# Reshaping a nanobody against a HEAT repeat protein

The target is a HEAT repeat domain-containing protein from Priestia, and the sequence used here may be a single domain of it. The binder, a nanobody, sits on a surface formed by the target's helices. Every structure and every effect on binding described here is a computational prediction, and none has been measured.

Target sequence: MLLDKLKKELNNGGLENALDTIEKIGLMQDYTTVPTLINYLVSTNNNMLRDALAIALADIGDHQAIEPLIGLLKSPKTLKSRGTLLYALESFNCSNYAELITELLFENNFEVSRQAFILLEAQMLHISNDVKTECIKRIKQELRKTPDKVQFLTESIDLFLDN

Starting nanobody: QVQLVESGGGLVQAGGSLRLSCAASGRIPDDYVVGWFRQAPGKERDIVAAIVLYPPMTYYADSVKGRFTISRDNAKNTVYLQMNSLKPEDTAVYYCNAAPLSSSDYSGRGSWGQGTQVTVSS

Folding the sequences together gives this model.
């Protein structure tokens, strides 16, 4: 019933009501909504709607959402809204994507690079030593190119070494 | 709202050093950016340097790289700007700002101090 309400609200252009309904769907943790929420997530060009859908999918916690969320991190349409996508991914085991998330440390947007660090920290116990070694090598390569980021990138290397 | 008070400005000869302080009335959240900005007469307010606490991240404008250092003392809720090798072009009112770090809202909407004058004579 909340899903039918959401569909009606989105058809009528009632964005504020739709955002509220999405929050309620997430809190109910109804797995049956996940395929429809994913379809809205990947198709919308509205950053506020996409952020709300990502949070609701994280609240539900269905693993079906992992690959759609990861795919959106690579999409040009999310350039200004990747922080919330990274936050949503903290609710999942996405350690298989550690190398992709490591590349996001190098973004000039402080929110994105910070959220990428926090997400890697949350995944660290699930990342294999071989992958940790590759991530460290990549961070060291970037460190040589960006001396003004030396403190943050050194902390990022230490994150992999200390966990 | 966190209140900010700048201090440490003054008159200095070119090549000299100053240390600016930005004292906060309480703890600044970890996801806030604290920035130093400056405004010369008749010019726009420009970012000089910025710091985020966790993970530690810093930014410097190209015009001050290698000369200025931003740092933070969490026990004192204070952010510092160490200014070395000062030039007449660095003459401005320096302002401290603390704002949340978000995808849509780091545009300078946070708390501002009243400013401290730095004058570099040739």
């Amino acid at each position: 019933m909340l899903l039918d309400k959401l569909k009606k609200e989105l058809n009528n252009g009632g964005l504020e009501n739709a955002l509220d309904t999405i929050e309620k769907i997430g809190l109910m943790q109804d797995y049956t909504t996940v395929p429809t929420l994913i379809n809205y997530l990947v198709s919308t060009n509205n950053n506020m709607l996409r952020d709300a859908l990502a949070i609701a999918l994280a609240d539900i916690g269905d693993h079906q959402a992992i690959e759609p969320l990861i795919g959106l991190l690579k999409s040009p349409k999310t350039l200004k809204s990747r922080g919330t996508l990274l936050y949503a991914l903290e609710s999942f085991n996405c350690s298989n994507y550690a190398e992709l998330i490591t590349e996001l440390l190098f973004e000039n947007n402080f929110e994105v690079s910070r959220q990428a660090f926090i997400l890697l920290e949350a995944q660290m116990l699930h990342i294999s030593n071989d992958v940790k070694t590759e991530c460290i090598k990549r961070i060291k390569q970037e460190l040589r190119k960006t001396p003004d980021k030396v403190q943050f990138l050194t902390e990022s290397i230490d994150l992999f070494l200390d966990n | 709202q966190v209140q900010l008070v700048e201090s440490g400005g003054g008159l200095v000869q070119a090549g000299g050093s100053l240390r600016l302080s930005c004292a906060a009335s309480g703890r600044i959240p970890d996801d806030y950016v604290v920035g130093w900005f400056r405004q010369a007469p008749g010019k726009e307010r420009d970012i000089v340097a910025a710091i985020v606490l966790y993970p530690p991240m810093t930014y410097y404008a190209d015009s001050v790289k290698g000369r200025f250092t931003i740092s933070r003392d969490n026990a004192k809720n204070t952010v510092y700007l160490q200014m070395n090798s000062l030039k007449p072009e660095d003459t401005a009112v320096y302002y401290c700002n603390a704002a949340p770090l978000s995808s849509s809202d780091y545009s300078g909407r946070g708390s501002w101090g009243q400013g401290t004058q730095v004058t570099v004579s040739s």

Residues are numbered sequentially along each chain, with no antibody numbering scheme. At the start, the binder relies mostly on CDR2, the second of its three binding loops, which lies against target residues including F110, R114, F117 and F152. Each mutant is made from the best design so far and compared with it.

## 1. G to R at position 108

The mutant with G to R at position 108, in CDR3, is predicted to be a stronger binder than the starting design. Glycine makes no lasting contact, whereas arginine just reaches the target's E16. The pose shifts, bringing the binder's Y106 against target A52 and I55, while its Y54 and L101 give up some contacts.

A positive charge plausibly suits this acidic part of the target, though the new contact is so light that the gain may owe as much to the shift. The substitution is carried forward.

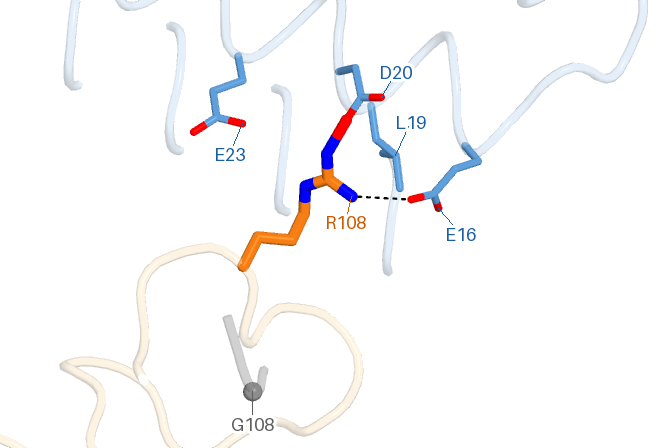
G to R at position 108 near target E16, L19, D20 and E23, with the old binder laid onto the new pose, the old side chain gray, the new one orange and target residues blue. Each close-up shows one of several predicted models, with close polar atoms joined by dashes; only those that persist from model to model count as bonds in the text.

## 2. V to I at position 33

Changing V to I at position 33, in CDR1, weakens predicted binding. Valine rests against the target's F110 and R114, and isoleucine keeps only F110. Both side chains are branched and nonpolar, so the result suggests a snug site with little room for an extra carbon. Valine stays.

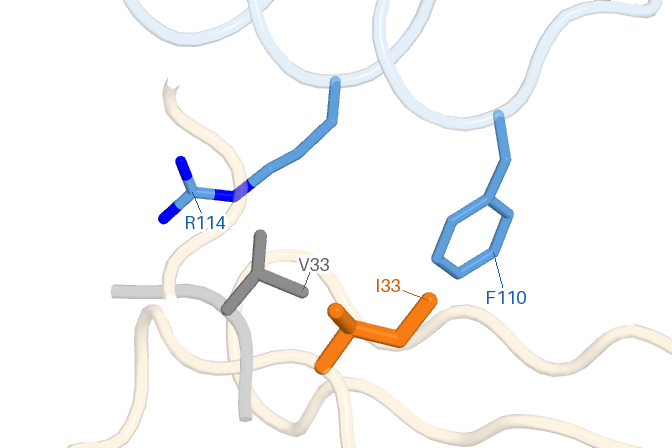
V to I at position 33 beside target F110 and R114.

## 3. S to Y at position 102

With S to Y at position 102, in CDR3, the nanobody is expected to associate less readily than the best design so far. Serine only brushes target F110 and E111. Tyrosine lies against target Y87 and forms backbone hydrogen bonds with T84, but the binder's Y106 comes away from target A52 and I55. A local gain can apparently cost more elsewhere in the same loop. Serine is retained.

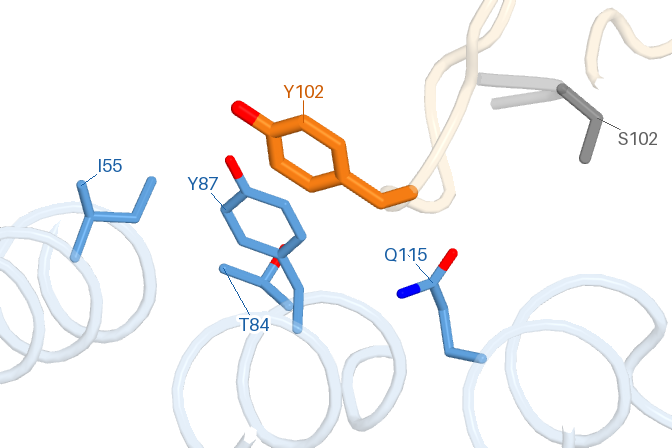
S to Y at position 102 with target I55, T84, Y87 and Q115, the old binder laid onto the new pose.

## 4. R to F at position 108

For R to F at position 108, predicted affinity goes down. Arginine's light contact with target E16 disappears, and phenylalanine finds no steady partner. The pose shifts, moving the binder's Y106 from target A52 and I55 to E111. Since arginine fares better than both glycine and phenylalanine, its charge or flexible reach probably matters more than bulk. Arginine stays.

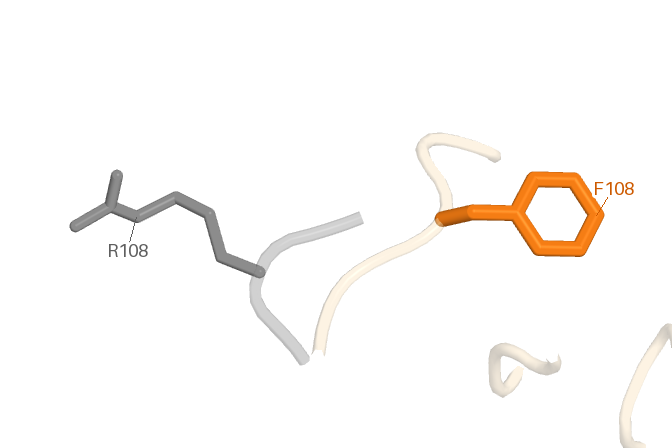
R to F at position 108, the old binder laid onto the new pose, with no target residue near enough to draw.

## 5. V to S at position 52

With V to S at position 52, in CDR2, the binder is predicted to outperform the best design so far. Serine keeps valine's contact with target F110, and also touches and hydrogen bonds to R114. Nearby, the binder's Y54 regains a backbone hydrogen bond to target R114, while its P56 leaves target Q151.

The likely advantage is the small hydroxyl group, which offers the target's arginine a polar partner that valine cannot. This substitution joins R108 in the best design so far.

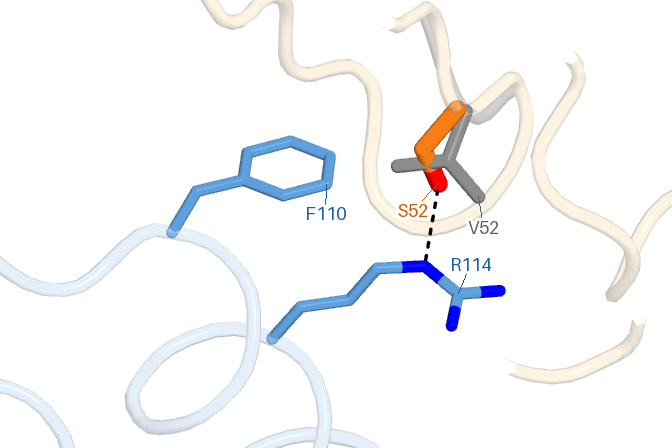
V to S at position 52 beside target F110 and R114.

## 6. D to N at position 31, S to D at 102, S to A at 103

Together, D to N at position 31, S to D at position 102 and S to A at position 103 are expected to leave the nanobody far less able to bind. In CDR1, position 31 trades a backbone hydrogen bond to target R114 for a glancing contact. In CDR3, position 102 moves from target F110 to Y87, and position 103 loses its backbone hydrogen bond to target E111, only grazing E111 and Q115.

The pose shifts, and CDR2 loses contacts although the binder's L101 gains some. The lost hydrogen bonds may explain the drop, but no single substitution can be blamed. None is kept.

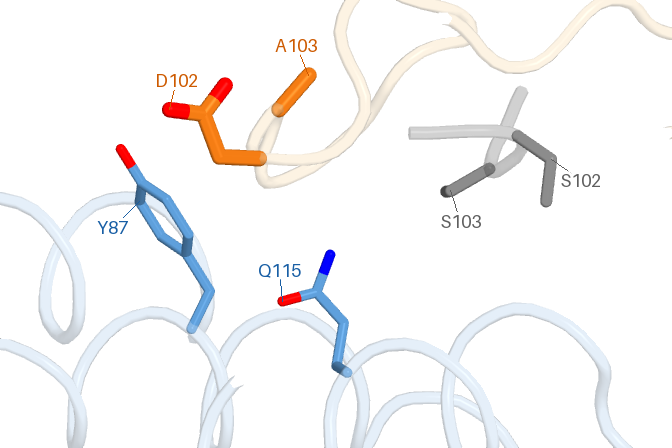
S to D at position 102 and S to A at position 103 with target Y87 and Q115, the old binder laid onto the new pose.

## 7. P to A at position 55, L to I at 101, Y to S at 106

The mutant combining P to A at position 55, L to I at position 101 and Y to S at position 106 is predicted to be a much weaker binder. In CDR2, proline nestles among target R114, F117, I118 and F152, while alanine reaches only F117. In CDR3, leucine lies against target T84, Y87, E111 and Q115, whereas isoleucine sits by R114 and I118. Serine at 106 loses tyrosine's contact with target A52.

The binder shifts, and its D31 and S52 lose their hydrogen bonds to target R114. New polar contacts seem unable to repay these losses, and the mutant is set aside.

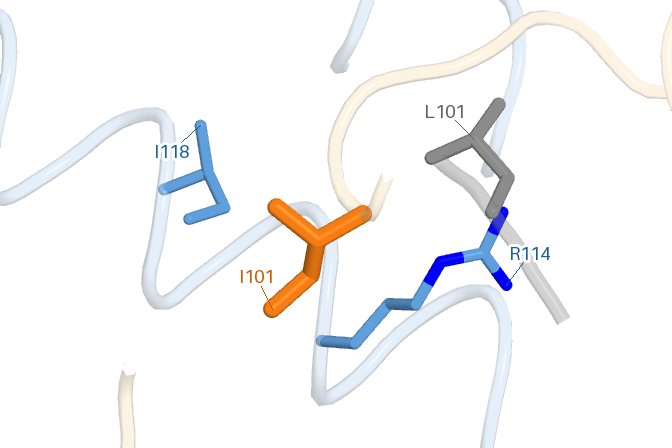
L to I at position 101 with target R114 and I118, the old binder laid onto the new pose.

## 8. Y to R at position 54, D to L at 105, Y to V at 106

Changing Y to R at position 54, D to L at position 105 and Y to V at position 106 strengthens predicted binding. In CDR2, tyrosine 54 touches target F117 and hydrogen bonds with R114 and E121, and arginine replaces all this with a salt bridge to E121. In CDR3, aspartate 105 merely grazes target M48, whereas leucine settles against M48, D51 and A52. Valine 106 gives up tyrosine's contact with target A52 and only skims I55 and T84.

The binder's S102 and S103 also gain hydrogen bonds to target E111 and T84, respectively, while its R109 loses a salt bridge to target D59. Leucine plausibly helps by covering nonpolar surface and removing a negative charge near target D51, but this mutant cannot apportion the credit. All three substitutions are carried forward.

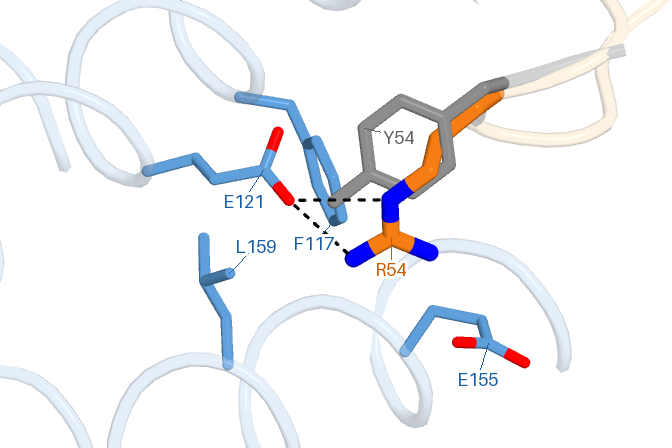
Y to R at position 54 with target F117, E121, E155 and L159.

## 9. Y to L at position 32

With Y to L at position 32, in CDR1, the nanobody is expected to associate less readily. Either residue makes only marginal contact with target R114. Elsewhere, the binder's S103 swaps its hydrogen bond to target T84 for a backbone one to E111. These contacts do not clearly explain the result. Tyrosine stays.

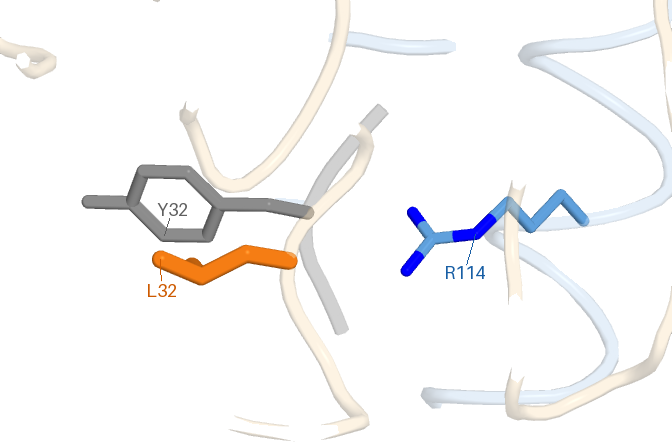
Y to L at position 32 beside target R114.

## 10. P to S at position 56, L to H at 101, V to E at 106

For P to S at position 56, L to H at position 101 and V to E at position 106, predicted affinity falls sharply. Where proline hardly reaches target Q151, serine hydrogen bonds to Q151 and E155. However, leucine's contacts with target G83, T84, Y87 and Q115 shrink to Y87 alone with histidine. Glutamate 106 leaves target I55 and T84 and brushes the like-charged E111.

The binder's P100 and S102 also lose backbone hydrogen bonds, suggesting that a loosened CDR3 outweighs the gains in CDR2. None of the substitutions is kept.

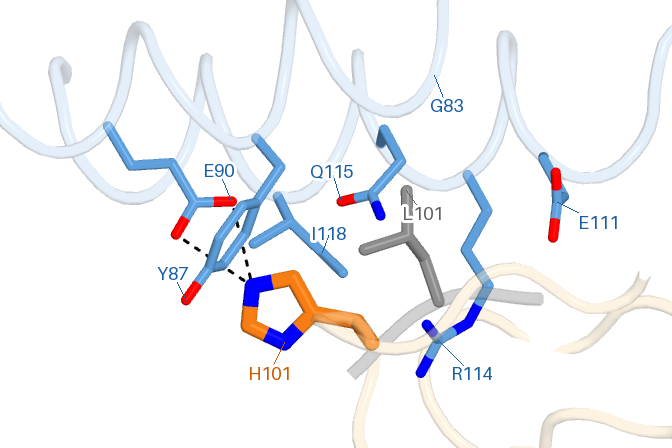
L to H at position 101 with target G83, Y87, E90, E111, R114, Q115 and I118.

## 11. M to F at position 57, L to E at 101, R to V at 108

With M to F at position 57, L to E at position 101 and R to V at position 108, the binder is predicted to fall far short of the best design so far. It cannot be placed reliably on the target, so only the old contacts offer clues.

Methionine fits against target F110, R114 and F152, where a rigid ring might fit less easily. Glutamate would put a charge into leucine's close-packed site. Valine cannot form the salt bridge that the binder's R108 now makes with target E16. Any of these could contribute, and all are dropped.

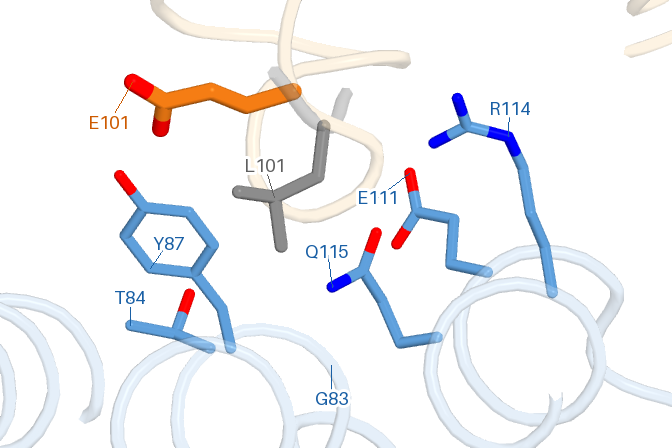
L to E at position 101 with target G83, T84, Y87, E111, R114 and Q115.

## 12. P to G at position 55, L to P at 101, R to I at 109

Together, P to G at position 55, L to P at position 101 and R to I at position 109 are expected to leave the nanobody far less able to bind. Its placement is too uncertain to read new contacts. The substitutions remove the proline ring beside target F117 and F152, the leucine beside target Y87 and the CDR3 arginine against target E23. Glycine may also loosen CDR2, while proline may distort CDR3. The best design so far is unchanged.

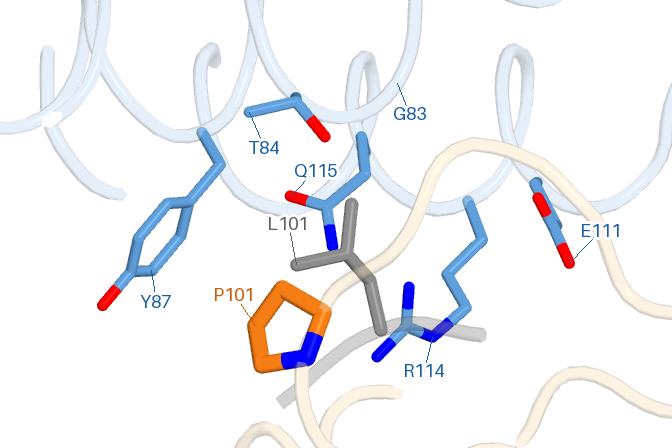
L to P at position 101 with target G83, T84, Y87, E111, R114 and Q115.

## 13. S to T at position 52, R to Y at 54, L to A at 105

The mutant carrying S to T at position 52, R to Y at position 54 and L to A at position 105 is predicted to be the weaker binder by far. Threonine still touches target R114 but loses serine's hydrogen bond. Tyrosine regains target F117, with a hydrogen bond to E121 replacing the salt bridge. Alanine keeps target D51 but cannot reach M48 or A52.

The binder's R108 also switches its pairing from target E16 to D20 and E23. The decline may reflect several losses adding up, and the mutant is discarded.

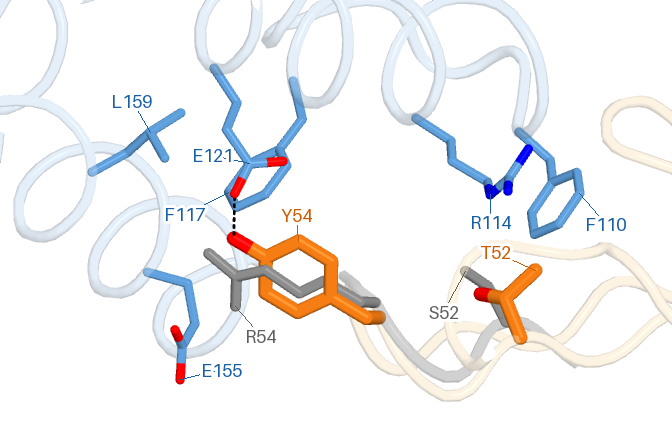
R to Y at position 54 and S to T at position 52 with target F110, R114, F117, E121, E155 and L159.

## 14. R to G at position 54

Changing R to G at position 54 weakens predicted binding. The salt bridge to target E121 vanishes, leaving faint contact with R114 and I118, and the binder's L105 slips off target M48. Because this substitution is made alone, it supports a contribution from the arginine side chain, probably through charge pairing. Arginine stays.

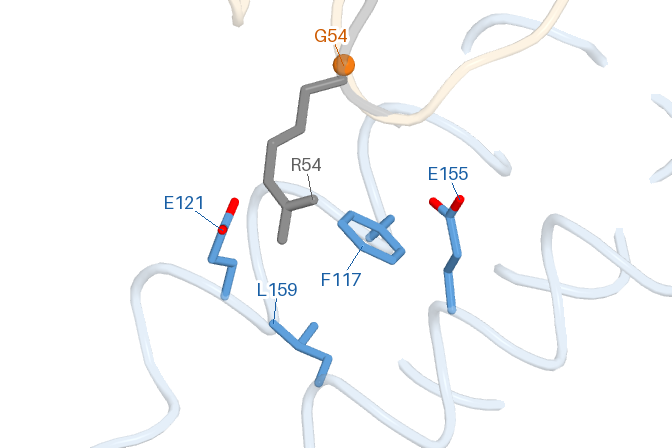
R to G at position 54 with target F117, E121, E155 and L159.

## 15. P to N at position 55

With P to N at position 55, the nanobody is expected to associate far less readily, and no dependable bound arrangement emerges. Proline fits a largely nonpolar patch formed by target F117, I118 and F152, alongside R114. Asparagine is polar and more flexible, so it probably sacrifices both that fit and the loop's shape. This agrees with the combined mutants that put alanine or glycine here. Proline stays.

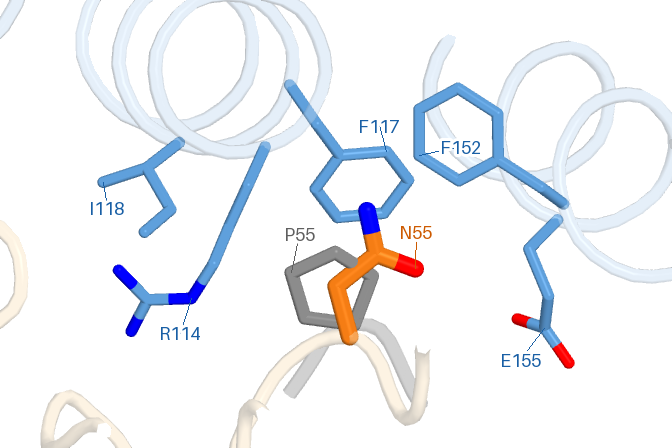
P to N at position 55 with target R114, F117, I118, F152 and E155, the mutant laid onto the earlier design's pose.

## What this target wants from a binder

The best design overall is mutant 8, which carries V to S at position 52, Y to R at 54, D to L at 105, Y to V at 106 and G to R at 108. It is predicted to bind far better than the start, and its interface is modelled with confidence.

Final nanobody: QVQLVESGGGLVQAGGSLRLSCAASGRIPDDYVVGWFRQAPGKERDIVAAISLRPPMTYYADSVKGRFTISRDNAKNTVYLQMNSLKPEDTAVYYCNAAPLSSSLVSRRGSWGQGTQVTVSS

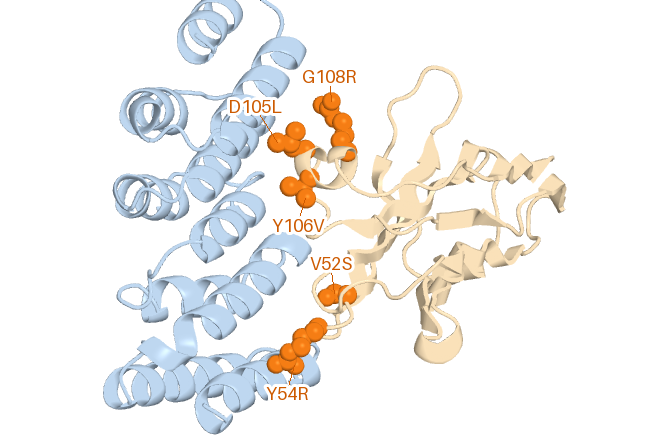
The whole final complex, with the target pale blue, the binder pale orange and side chains that differ from the start as orange spheres.

The predictions favor a binder that surrounds target F110 and R114 with close-fitting side chains and hydrogen bonds. The binder's V33, M57 and Y59 supply packing, its small polar S52 bonds to R114, and its D31 and P100 add backbone hydrogen bonds. Proline is favored at binder position 55, against the neighboring nonpolar patch.

In CDR3, the predictions favor leucine at 101, against target T84 and Y87, and at 105, against target M48 and A52, although both positions are only changed in combination with others. At the acidic edges of the site, they favor arginine at binder positions 54 and 108, paired with target E121 and E16.

They argue against extra bulk at binder positions 33 and 102, leucine at 32, removing either of those arginines, and disturbing P55 or L101. A new contact is best judged alongside whatever it displaces in the rest of the interface.